A phenylalanine almost at the beginning of the target chain is the landmark of this site: side chains from both helices of a 64-residue minibinder gather around it. The target is phospholipase A(2) from Paenibacillus larvae, or possibly one domain of it. Every structure and binding outcome described here is computed, and none is measured.

Target sequence: MFQLLKGAHITGERLEDLLRQLHAKEEFQLLVGELKEKVSLTADDLVVRKAYHGDMELETQIVTLYYVLLADKEEKVLIRYATTDEEILKEELHAQAVIRVDGKHQLHKFEVTDFTVSSMIVDQNYTETEVAIPQQDLHHDPSYTPGEMKDAVQTQVWWLGDGCLPGGYQHCGGNCGYGRKHGGGTPINLTDQCCVLHDSCYDDAAEGKIRKCKCDAMLIDCVNENDDGSWAAIGIRLYFALKAC

Starting binder sequence: NKKLSKKDRKRFIRRLRRKLFRKVFEYLFGFIKDEERDDLYMEIIYIMKFIEYIIKQGEEDDKQ

The predicted pose of the binder on its target:
């Protein structure tokens, strides 16, 4: 499950401290340097468009998020910085810029990873002259204290135990299908019908009549032969491609 | 024809979690076009289901 549980806009001295820390980061300096070479970002007039912190549910845990959005006064550049208190989810630095090339505007994206700035063109014929600033209103709770929600929500074990894939699936997923803890209704599409056969194959495997790896190979074949374009079919192909059989 | 090693499984889960965070962030904080929101939501859900499935399968493999 994912959602923003509680949060607040960052203002005052806390914002000033956050901005000072951000501007001191070498990766931020590298990103800004690359942007200055490619756009008329000469005044260092990046303006804070949003600064927010909040507790966010992500899978089975709650993380504390910090988010800053900067733009220049002409809105040709947008920089977003996001970090969390989770070690592997730290320091997302991204930028977009509108760059004029041969009398046309292009939208470029920039990412920073391991002190390396990479870029790509996301729209060669961009019809606007400015970057799009996210307009989503964020809930503001002045009483919010970072991390306060970490003890309020139990780990969602239903994600592991519910079994059936989202979208109304009756046979795809763990413990999902005929005679299982979840699902067992009418298959909703061709992919779900493939999962009926896979569940039956696993029942035979439990009796030693066939190997589970053979069942998984047959599921991939069924999904490929009956491609209904569903997210579940894509998901099954990705999951079982990683399972060594 | 081999199961993923415990080390390779952990590395793959970390990659999926980083991808998940970026997509959840873009969904929740408005870095997505309105016409793409439903597709992104479903992609997020399936990434979460993949992580869950990999963890569950790894626990079964580790018991054997």
């Amino acid at each position: 499950m994912f959602q923003l549980l509680k949060g607040a806009h960052i203002t005052g001295e806390r914002l000033e401290d956050l901005l000072r820390q951000l501007h001191a980061k070498e990766e931020f300096q590298l990103l800004v340097g690359e942007l200055k070479e490619k756009v008329s970002l000469t005044a260092d007039d990046l303006v804070v468009r949003k600064a927010y912190h909040g507790d966010m549910e992500l899978e089975t845990q709650i993380v504390t998020l910090y988010y800053v959005l900067l733009a220049d006064k002409e809105e040709k550049v947008l920089i977003r910085y996001a970090t969390t208190d989770e070690e592997i989810l730290k320091e997302e630095l991204h930028a977009q810029a509108v760059i004029r090339v041969d009398g046309k505007h292009q939208l470029h994206k920039f990412e920073v990873t391991d002190f390396t700035v990479s870029s790509m063109i996301v729209d060669q014929n961009y019809t606007e002259t400015e970057v799009a600033i996210p307009q989503q209103d964020l809930h503001h709770d002045p009483s919010y204290t970072p991390g306060e929600m970490k003890d309020a929500v139990q780990t969602q074990v239903w994600w592991l135990g519910d079994g059936c894939l989202p979208g109304g699936y009756q046979h795809c997923g763990g413990n999902c299908g005929y005679g299982r803890k979840h699902g067992g209704g009418t298959p909703i599409n061709l992919t779900d019908q493939c999962c009926v056969l896979h569940d039956s194959c696993y029942d035979d495997a439990a009796e030693g009549k066939i190997r589970k790896c053979k069942c998984d190979a047959m599921l991939i074949d069924c999904v490929n032969e009956n491609d209904d374009g569903s997210w579940a079919a894509i998901g099954i192909r990705l999951y079982f491609a990683l399972k060594a059989c | 024809n081999k199961k993923l090693s415990k080390k390779d499984r952990k590395r793959f889960i970390r990659r999926l979690r980083r991808k998940l965070f970026r997509k959840v962030f873009e969904y929740l904080f408005g870095f997505i076009k309105d016409e793409e929101r439903d597709d992104l939501y479903m992609e997020i859900i399936y990434i979460m289901k993949f992580i869950e499935y990999i963890i569950k399968q790894g626990e079964e493999d580790d018991k054997q």

That landmark is the target's Phe2. The binder's first helix also lies across target strands bearing Leu65, Tyr67 and Arg80, while its second helix reaches the target's Trp159 and Trp231. Each mutant is made from, and compared with, the working design, meaning the best binder so far.

## Mutant 1: positions 12 and 29

As far as predicted binding goes, p.Phe12Leu + p.Phe29Leu is highly detrimental. Both positions are in the first helix. Phe12 has no stable target contact, but Phe29 nestles among the target's Leu4, Tyr52, Leu65, Tyr67 and Leu138. Leucine may fill that hydrophobic patch less well, though the mutant cannot be placed reliably enough to tell. The starting binder remains the working design.

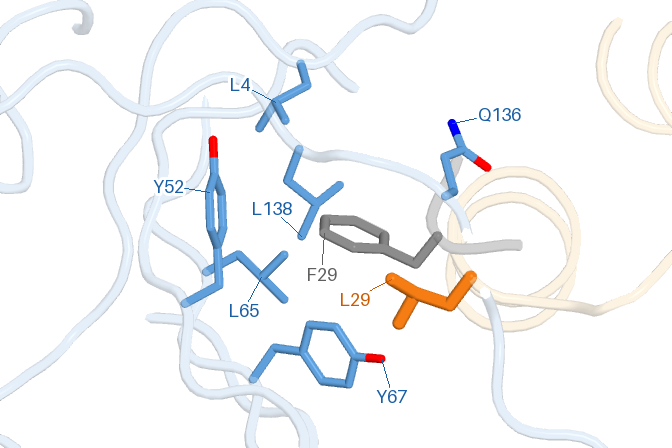
p.Phe29Leu overlaid on the earlier pose near Tyr52, Leu65 and Tyr67, with the old side chain gray, the new one orange and target residues blue. Dashes in these pictures mark polar contacts in a single prediction; a bond that most other predictions lack is treated as absent in the text.

## Mutant 2: positions 25, 31, 32 and 37

Introduced into this binder, p.Phe25Val + p.Phe31Tyr + p.Ile32Val + p.Arg37Lys is a predicted improvement. In the first helix, Val25 keeps the phenylalanine's contacts with the target's Tyr67 and Ala82 but gives up Leu65. In the connecting loop, Phe31 rests against the target's Tyr67, Leu69, Arg80 and Pro134; Tyr31 stays on Pro134 and hydrogen-bonds to Gln96 and the Ala132 backbone.

The target's Gln136 gains hydrogen bonds from the backbone of Val32, where isoleucine has no stable contact, and from Lys37 in the second helix, where arginine only grazes it. These polar links plausibly anchor the loop, although no single change can take the credit. All four are carried forward.

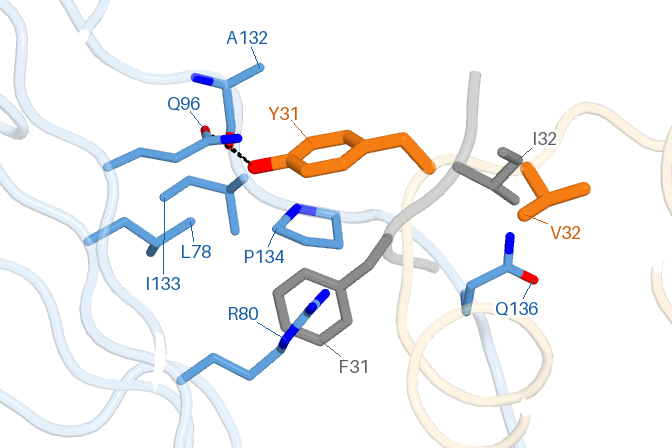
p.Phe31Tyr and p.Ile32Val near the target's Gln96, Ala132, Pro134 and Gln136.

## Mutant 3: position 56

Predicted binding after p.Lys56Phe is much weaker. Neither side chain, late in the second helix, holds a lasting contact with the target, so the contacts do not explain the loss. Lys56 stays.

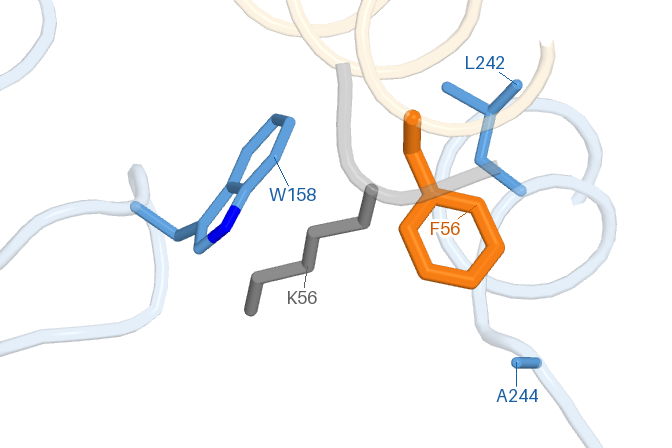
p.Lys56Phe with the target's Trp158, Leu242 and Ala244.

## Mutant 4: positions 31 and 32

What is modeled here is p.Tyr31Phe + p.Val32Ile, and it appears to impair binding. This restores the original loop while keeping Val25 and Lys37. Phe31 settles against the target's Tyr67, Leu78, Arg80 and Pro134, but has no hydroxyl to bond with Gln96 or Ala132. Ile32 loses the backbone link to Gln136. The comparison supports Tyr31 and Val32 as a pair, and both are retained.

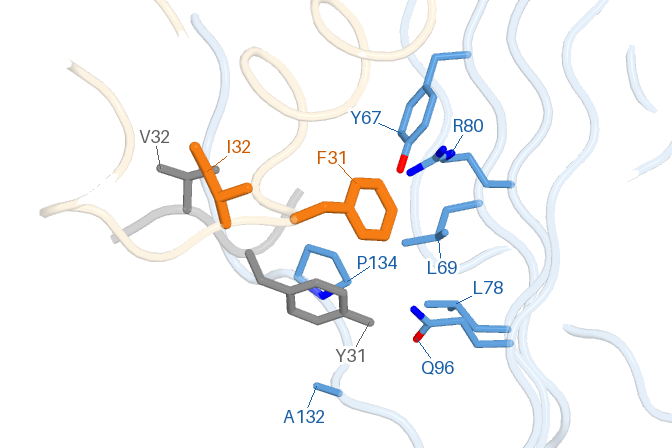
p.Tyr31Phe and p.Val32Ile near the target's Tyr67, Arg80, Gln96 and Pro134.

## Mutant 5: positions 28, 41, 49 and 60

For binding the target, p.Leu28Ile + p.Tyr41Met + p.Lys49Arg + p.Glu60Lys is predicted to be detrimental. In the first helix, Ile28 keeps the target's Phe2 but loses Met56. In the second, Met41 also touches Phe2, yet cannot reproduce tyrosine's hydrogen bond to its backbone. Arg49 loses lysine's faint contact with the target's Trp159 and Leu160, and position 60 is unengaged either way. The binder shifts, perhaps because its grip around Phe2 loosens. Nothing is kept.

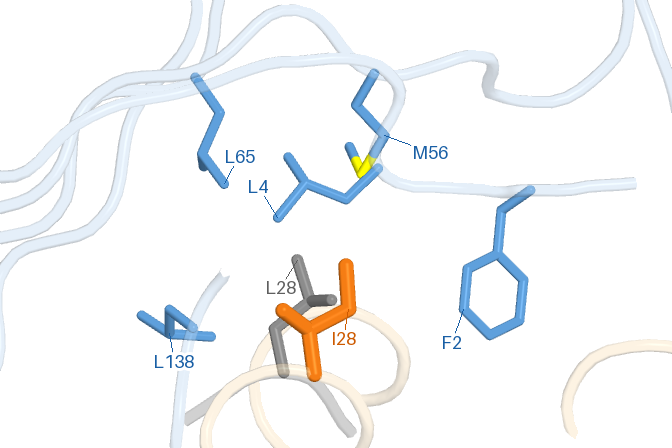
p.Leu28Ile near the target's Phe2, Leu4 and Met56.

## Mutant 6: positions 14 and 49

In this binder, p.Arg14Lys + p.Lys49Ser is a computed improvement for binding. Arg14, in the first helix, only brushes the target's Lys90, and Lys14 has no stable partner. In the second helix, Ser49 lightly touches the target's Trp158 in place of Trp159 and Leu160. These marginal contacts offer no clear reason for the gain. Both changes enter the working design.

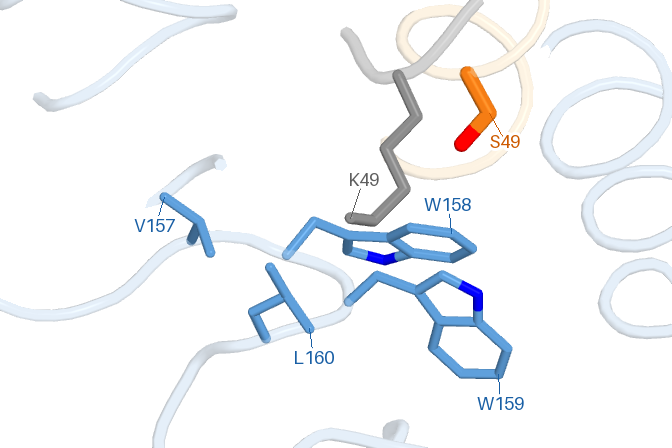
p.Lys49Ser beside the target's Val157, Trp158, Trp159 and Leu160.

## Mutant 7: positions 26, 37, 45 and 50

Binding after p.Glu26Asp + p.Lys37Arg + p.Ile45Leu + p.Phe50Pro is expected to be far weaker. The binder adopts a different pose. Position 26 trades its salt bridge with the target's Arg80 for one with Lys209, and Arg37 loses the bond to Gln136. Position 45 moves from the target's Trp158 to the edge of Met218, and position 50 from Leu238 to Leu197. Proline lacks the backbone hydrogen that helical bonding needs, so it may disturb the second helix. The mutant is set aside.

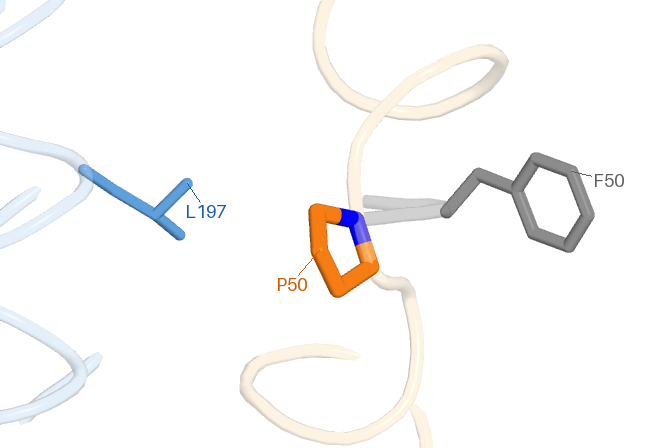
p.Phe50Pro near the target's Leu197, with the old binder overlaid on the new pose.

## Mutant 8: position 48

The model now carries p.Met48Leu, which appears to impair binding. From the second helix, Met48 reaches the target's Met1, Phe2, Leu58 and Glu59. Leu48 retains these neighbours except Leu58, and the binder's Leu20 loses touch with Glu59. A shorter, branched side chain may fit this space less well. Met48 stays.

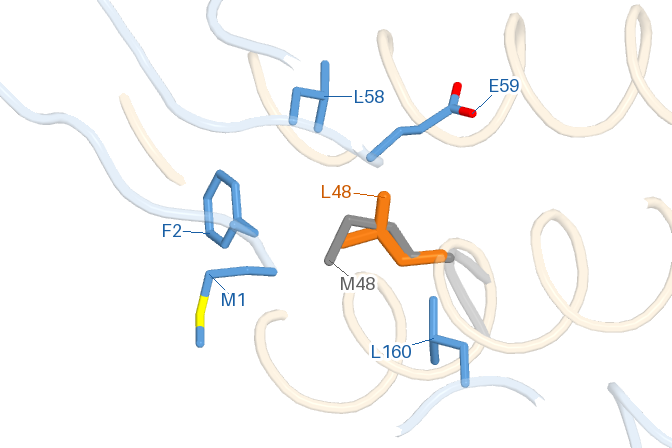
p.Met48Leu among the target's Met1, Phe2, Leu58 and Glu59, with the old binder overlaid on the new pose.

## Mutant 9: positions 20 and 42

As far as modeled binding goes, p.Leu20Phe + p.Met42Leu is strongly detrimental. Leu20, in the first helix, lies against the target's Leu58 and Glu59, whereas Phe20 meets Leu89 and Trp158. Met42, in the second, touches the target's Leu165 and Pro166; Leu42 only skims Pro166. The binder's Arg18 finds new polar partners, but its Arg17 loses a salt bridge to Glu59 and its Phe29 loses Tyr52. The ring may disrupt the fit near Leu58. Neither change is kept.

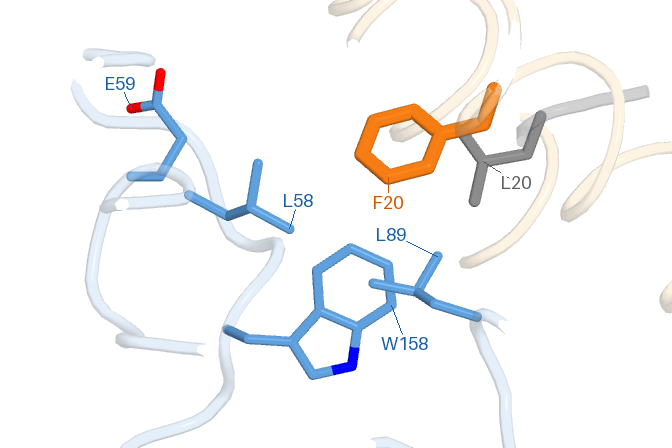
p.Leu20Phe with the target's Leu58, Glu59, Leu89 and Trp158.

## Mutant 10: position 51

Introduced alone, p.Ile51Tyr is a major predicted setback. Ile51 sits in the second helix against the target's Glu59, and with tyrosine there the prediction finds no trustworthy arrangement of the complex. The larger ring may crowd the interface or the binder's own helices. Ile51 is retained.

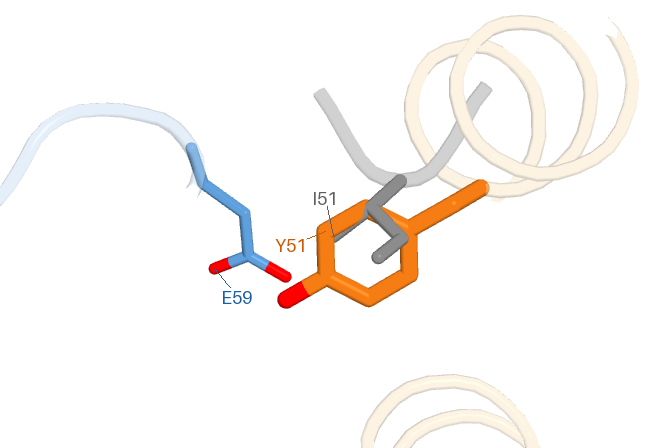
p.Ile51Tyr beside the target's Glu59.

## Mutant 11: positions 20, 21, 26 and 49

Computed binding after p.Leu20Ile + p.Phe21Tyr + p.Glu26Asp + p.Ser49Asp is much weaker. The binder sits differently, and none of the new residues holds a target contact. Gone are Leu20's hold on the target's Leu58 and Glu59, Glu26's salt bridge to Arg80 and Ser49's light touch on Trp158. So is the broad seat of the first helix's Phe21 across the target's Leu65, Ala82, Thr83, Thr84, Lys90 and Glu92, which may have no room for a hydroxyl. The working design is unchanged.

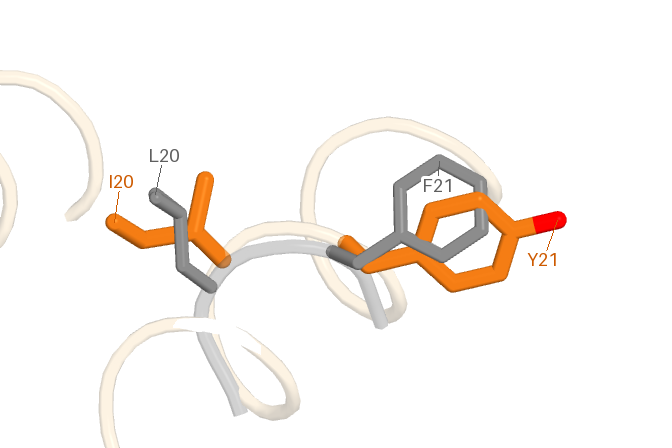
p.Phe21Tyr and p.Leu20Ile, with the old binder overlaid on the new pose and no target residue close enough to draw.

## Mutant 12: positions 20 and 27

What is modeled in this case is p.Leu20Ala + p.Tyr27Phe, and it appears to impair binding severely. No dependable pose emerges. Alanine removes most of the side chain that meets the target's Leu58 and Glu59, while position 27, further along the first helix, keeps the ring that meets Phe2 but loses its hydroxyl. The truncation is the likelier cause, though it is not isolated. Both changes are dropped.

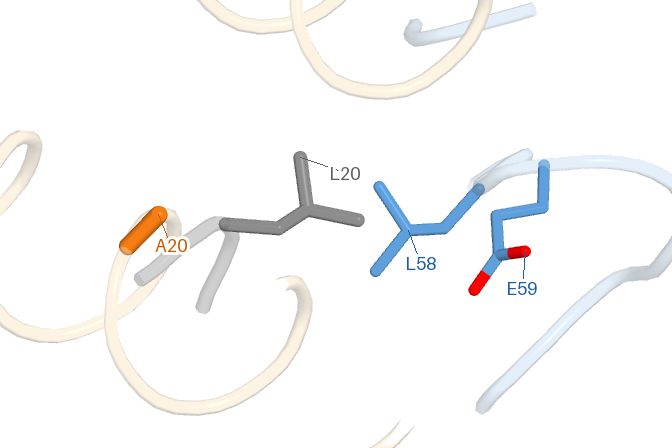
p.Leu20Ala overlaid on the earlier pose beside the target's Leu58 and Glu59.

## Mutant 13: position 18

Where binding is concerned, p.Arg18Tyr is predicted to be detrimental. Arg18, in the first helix, only grazes the target's Thr113, and Tyr18 has no lasting partner. The binder takes another pose, which so slight a lost contact does not explain. Arg18 stays.

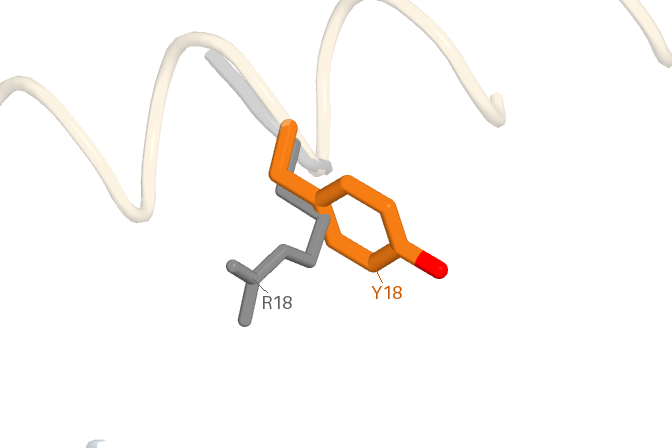
p.Arg18Tyr, with the old binder overlaid on the new pose and no target residue near enough to show.

## Mutant 14: position 48

Introduced into the working design, p.Met48Glu is a predicted improvement. Glu48 preserves methionine's contacts with the target's Met1, Phe2, Leu58 and Glu59, and adds hydrogen bonds to the backbones of Phe2 and Glu59. Elsewhere, the binder's Phe21 gains the target's Met56, its Tyr31 bonds to Gln96 and its Asp39 meets Trp231.

An acid beside Glu59 might seem unpromising, but a carboxylate can accept hydrogen bonds from the main chain whatever the neighbouring side chain's charge. Glutamate probably combines the unbranched reach that leucine lacks with a useful polar tip. It is carried forward.

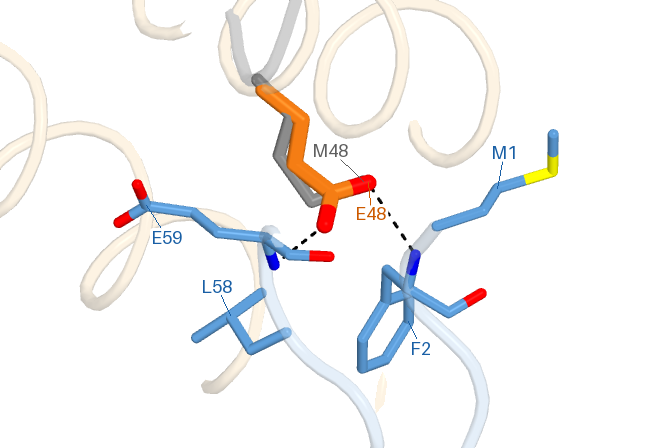
p.Met48Glu among the target's Met1, Phe2, Leu58 and Glu59, with the old binder overlaid on the new pose.

## Mutant 15: positions 1, 20, 29 and 48

Binding after p.Asn1Val + p.Leu20Val + p.Phe29Ile + p.Glu48Asn is predicted to be far weaker, and the binder's placement becomes uncertain. Asn1 has no stable contact, but the other changes all shrink engaged side chains: Leu20 at the target's Leu58, Phe29 among Lys50, Tyr52, Leu65, Tyr67 and Leu138, and Glu48 between Phe2 and Glu59. Any of these could matter, and none is adopted.

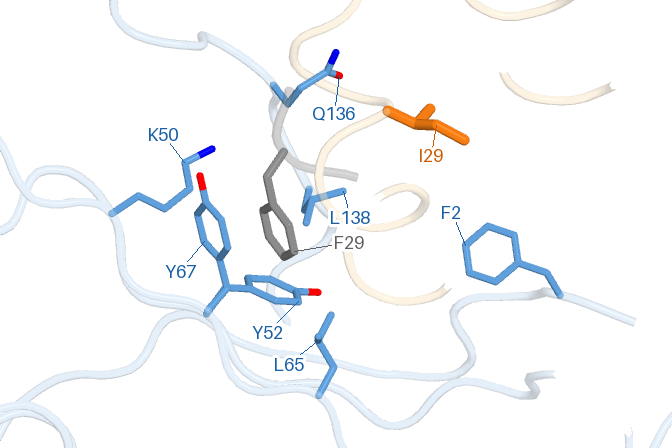
p.Phe29Ile overlaid on the earlier pose near the target's Tyr52, Leu65, Tyr67 and Leu138.

## Mutant 16: positions 18, 21, 48 and 50

Modeled together, p.Arg18Leu + p.Phe21Tyr + p.Glu48Arg + p.Phe50Met appear to impair binding greatly. The complex is too uncertain for new contacts to be read. In the working design, Arg18 brushes the target's Glu92 and Thr113, Phe21 fills its seat by Ala82 and Thr84, and Phe50 lies on Gly235 and Tyr239. Arginine at position 48 cannot accept backbone hydrogen bonds as glutamate does, one of several possible causes. The mutant is not kept.

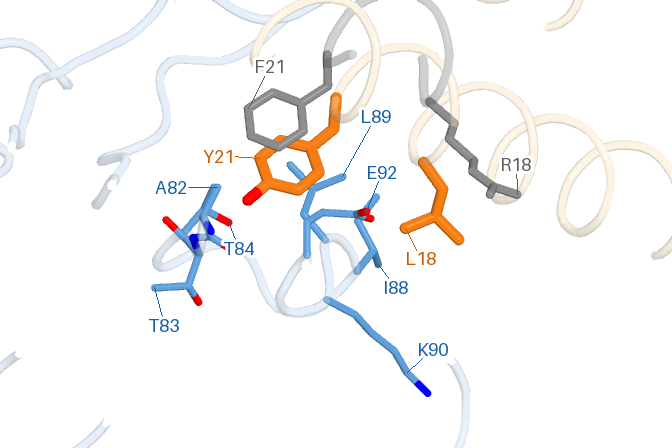
p.Phe21Tyr and p.Arg18Leu near the target's Ala82, Thr84, Lys90 and Glu92.

## Mutant 17: positions 1 and 29

As far as computed binding goes, p.Asn1Asp + p.Phe29Leu is detrimental. Position 1 remains unengaged. Leu29 keeps the target's Tyr67 but leaves Lys50, Tyr52, Leu65 and Leu138 for Leu69 and Arg80. The adjoining binder loop loses the hydrogen bonds from Gly30 to Gln136 and from Tyr31 to Gln96. This suggests that the ring both fills its patch and helps position the loop. Neither change is retained.

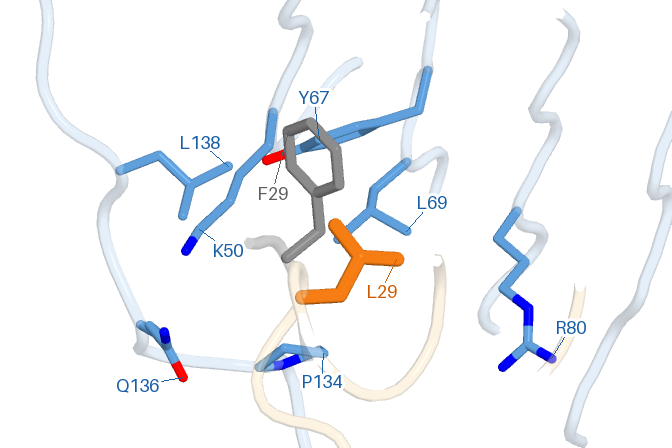
p.Phe29Leu near the target's Tyr67, Leu69, Arg80 and Leu138.

## Mutant 18: positions 2, 29, 43 and 53

Introduced into this binder, p.Lys2His + p.Phe29Leu + p.Glu43Pro + p.Tyr53Pro is a large predicted setback, leaving no credible pose. Lys2 only skims the target's Lys243, but Glu43 rests on Trp231 and Tyr53 on Trp159 and Gly161. Prolines at those two positions may distort the second helix, adding to the loss of the Phe29 ring. The working design stands.

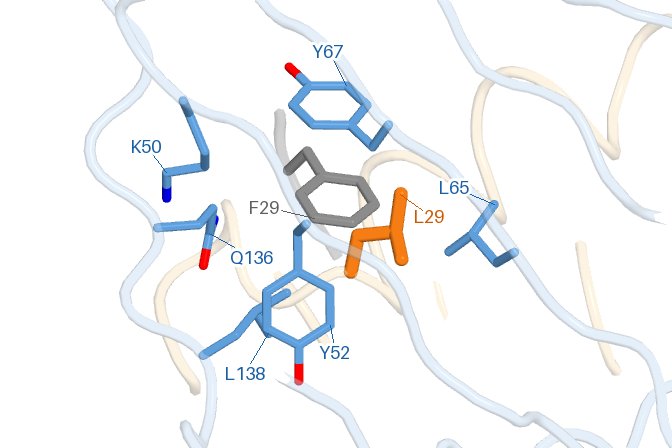
p.Phe29Leu overlaid on the earlier pose near the target's Lys50, Tyr52, Leu65 and Tyr67.

## The resulting design

The best design overall is mutant 14, which carries p.Arg14Lys + p.Phe25Val + p.Phe31Tyr + p.Ile32Val + p.Arg37Lys + p.Met48Glu + p.Lys49Ser. Its predicted binding is far better than the starting binder's, and its interface is modeled with confidence.

Final binder sequence: NKKLSKKDRKRFIKRLRRKLFRKVVEYLFGYVKDEEKDDLYMEIIYIESFIEYIIKQGEEDDKQ

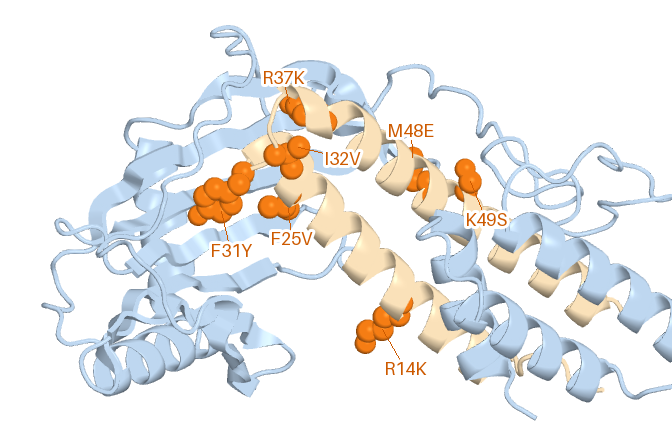
The final complex, with the target pale blue, the binder pale orange and side chains that differ from the start shown as orange spheres.

## What this target wants

Along the first helix, the predictions favor phenylalanine at binder positions 21 and 29, spread over the target's strands, and leucine at 20 against Leu58. Every mutant replacing one of these fares worse, though always with other changes present. Valine is accommodated at 25, and the binder's Arg17, Arg22 and Glu26 form salt bridges with the target's Glu59, Glu92 and Arg80.

In and beside the loop, they favor hydrogen bonding: Tyr31 to the target's Gln96 and Ala132, and the Val32 backbone and Lys37 to Gln136. Around the target's Phe2, the binder's Val24, Tyr27, Leu28, Tyr41 and Ile44 supply a hydrophobic collar. The best-isolated gain is glutamate at 48, long and unbranched, with a tip that bonds to the target's backbone. The binder's Tyr46, Phe50 and Tyr53 extend the interface to the target's Trp231, Tyr239 and Trp159.

The predictions argue against leucine at 48, tyrosine at 18 or 51, and phenylalanine at 56. With less certainty, they also disfavor prolines in the second helix and shrinking the side chains that carry the interface at 20 and 29.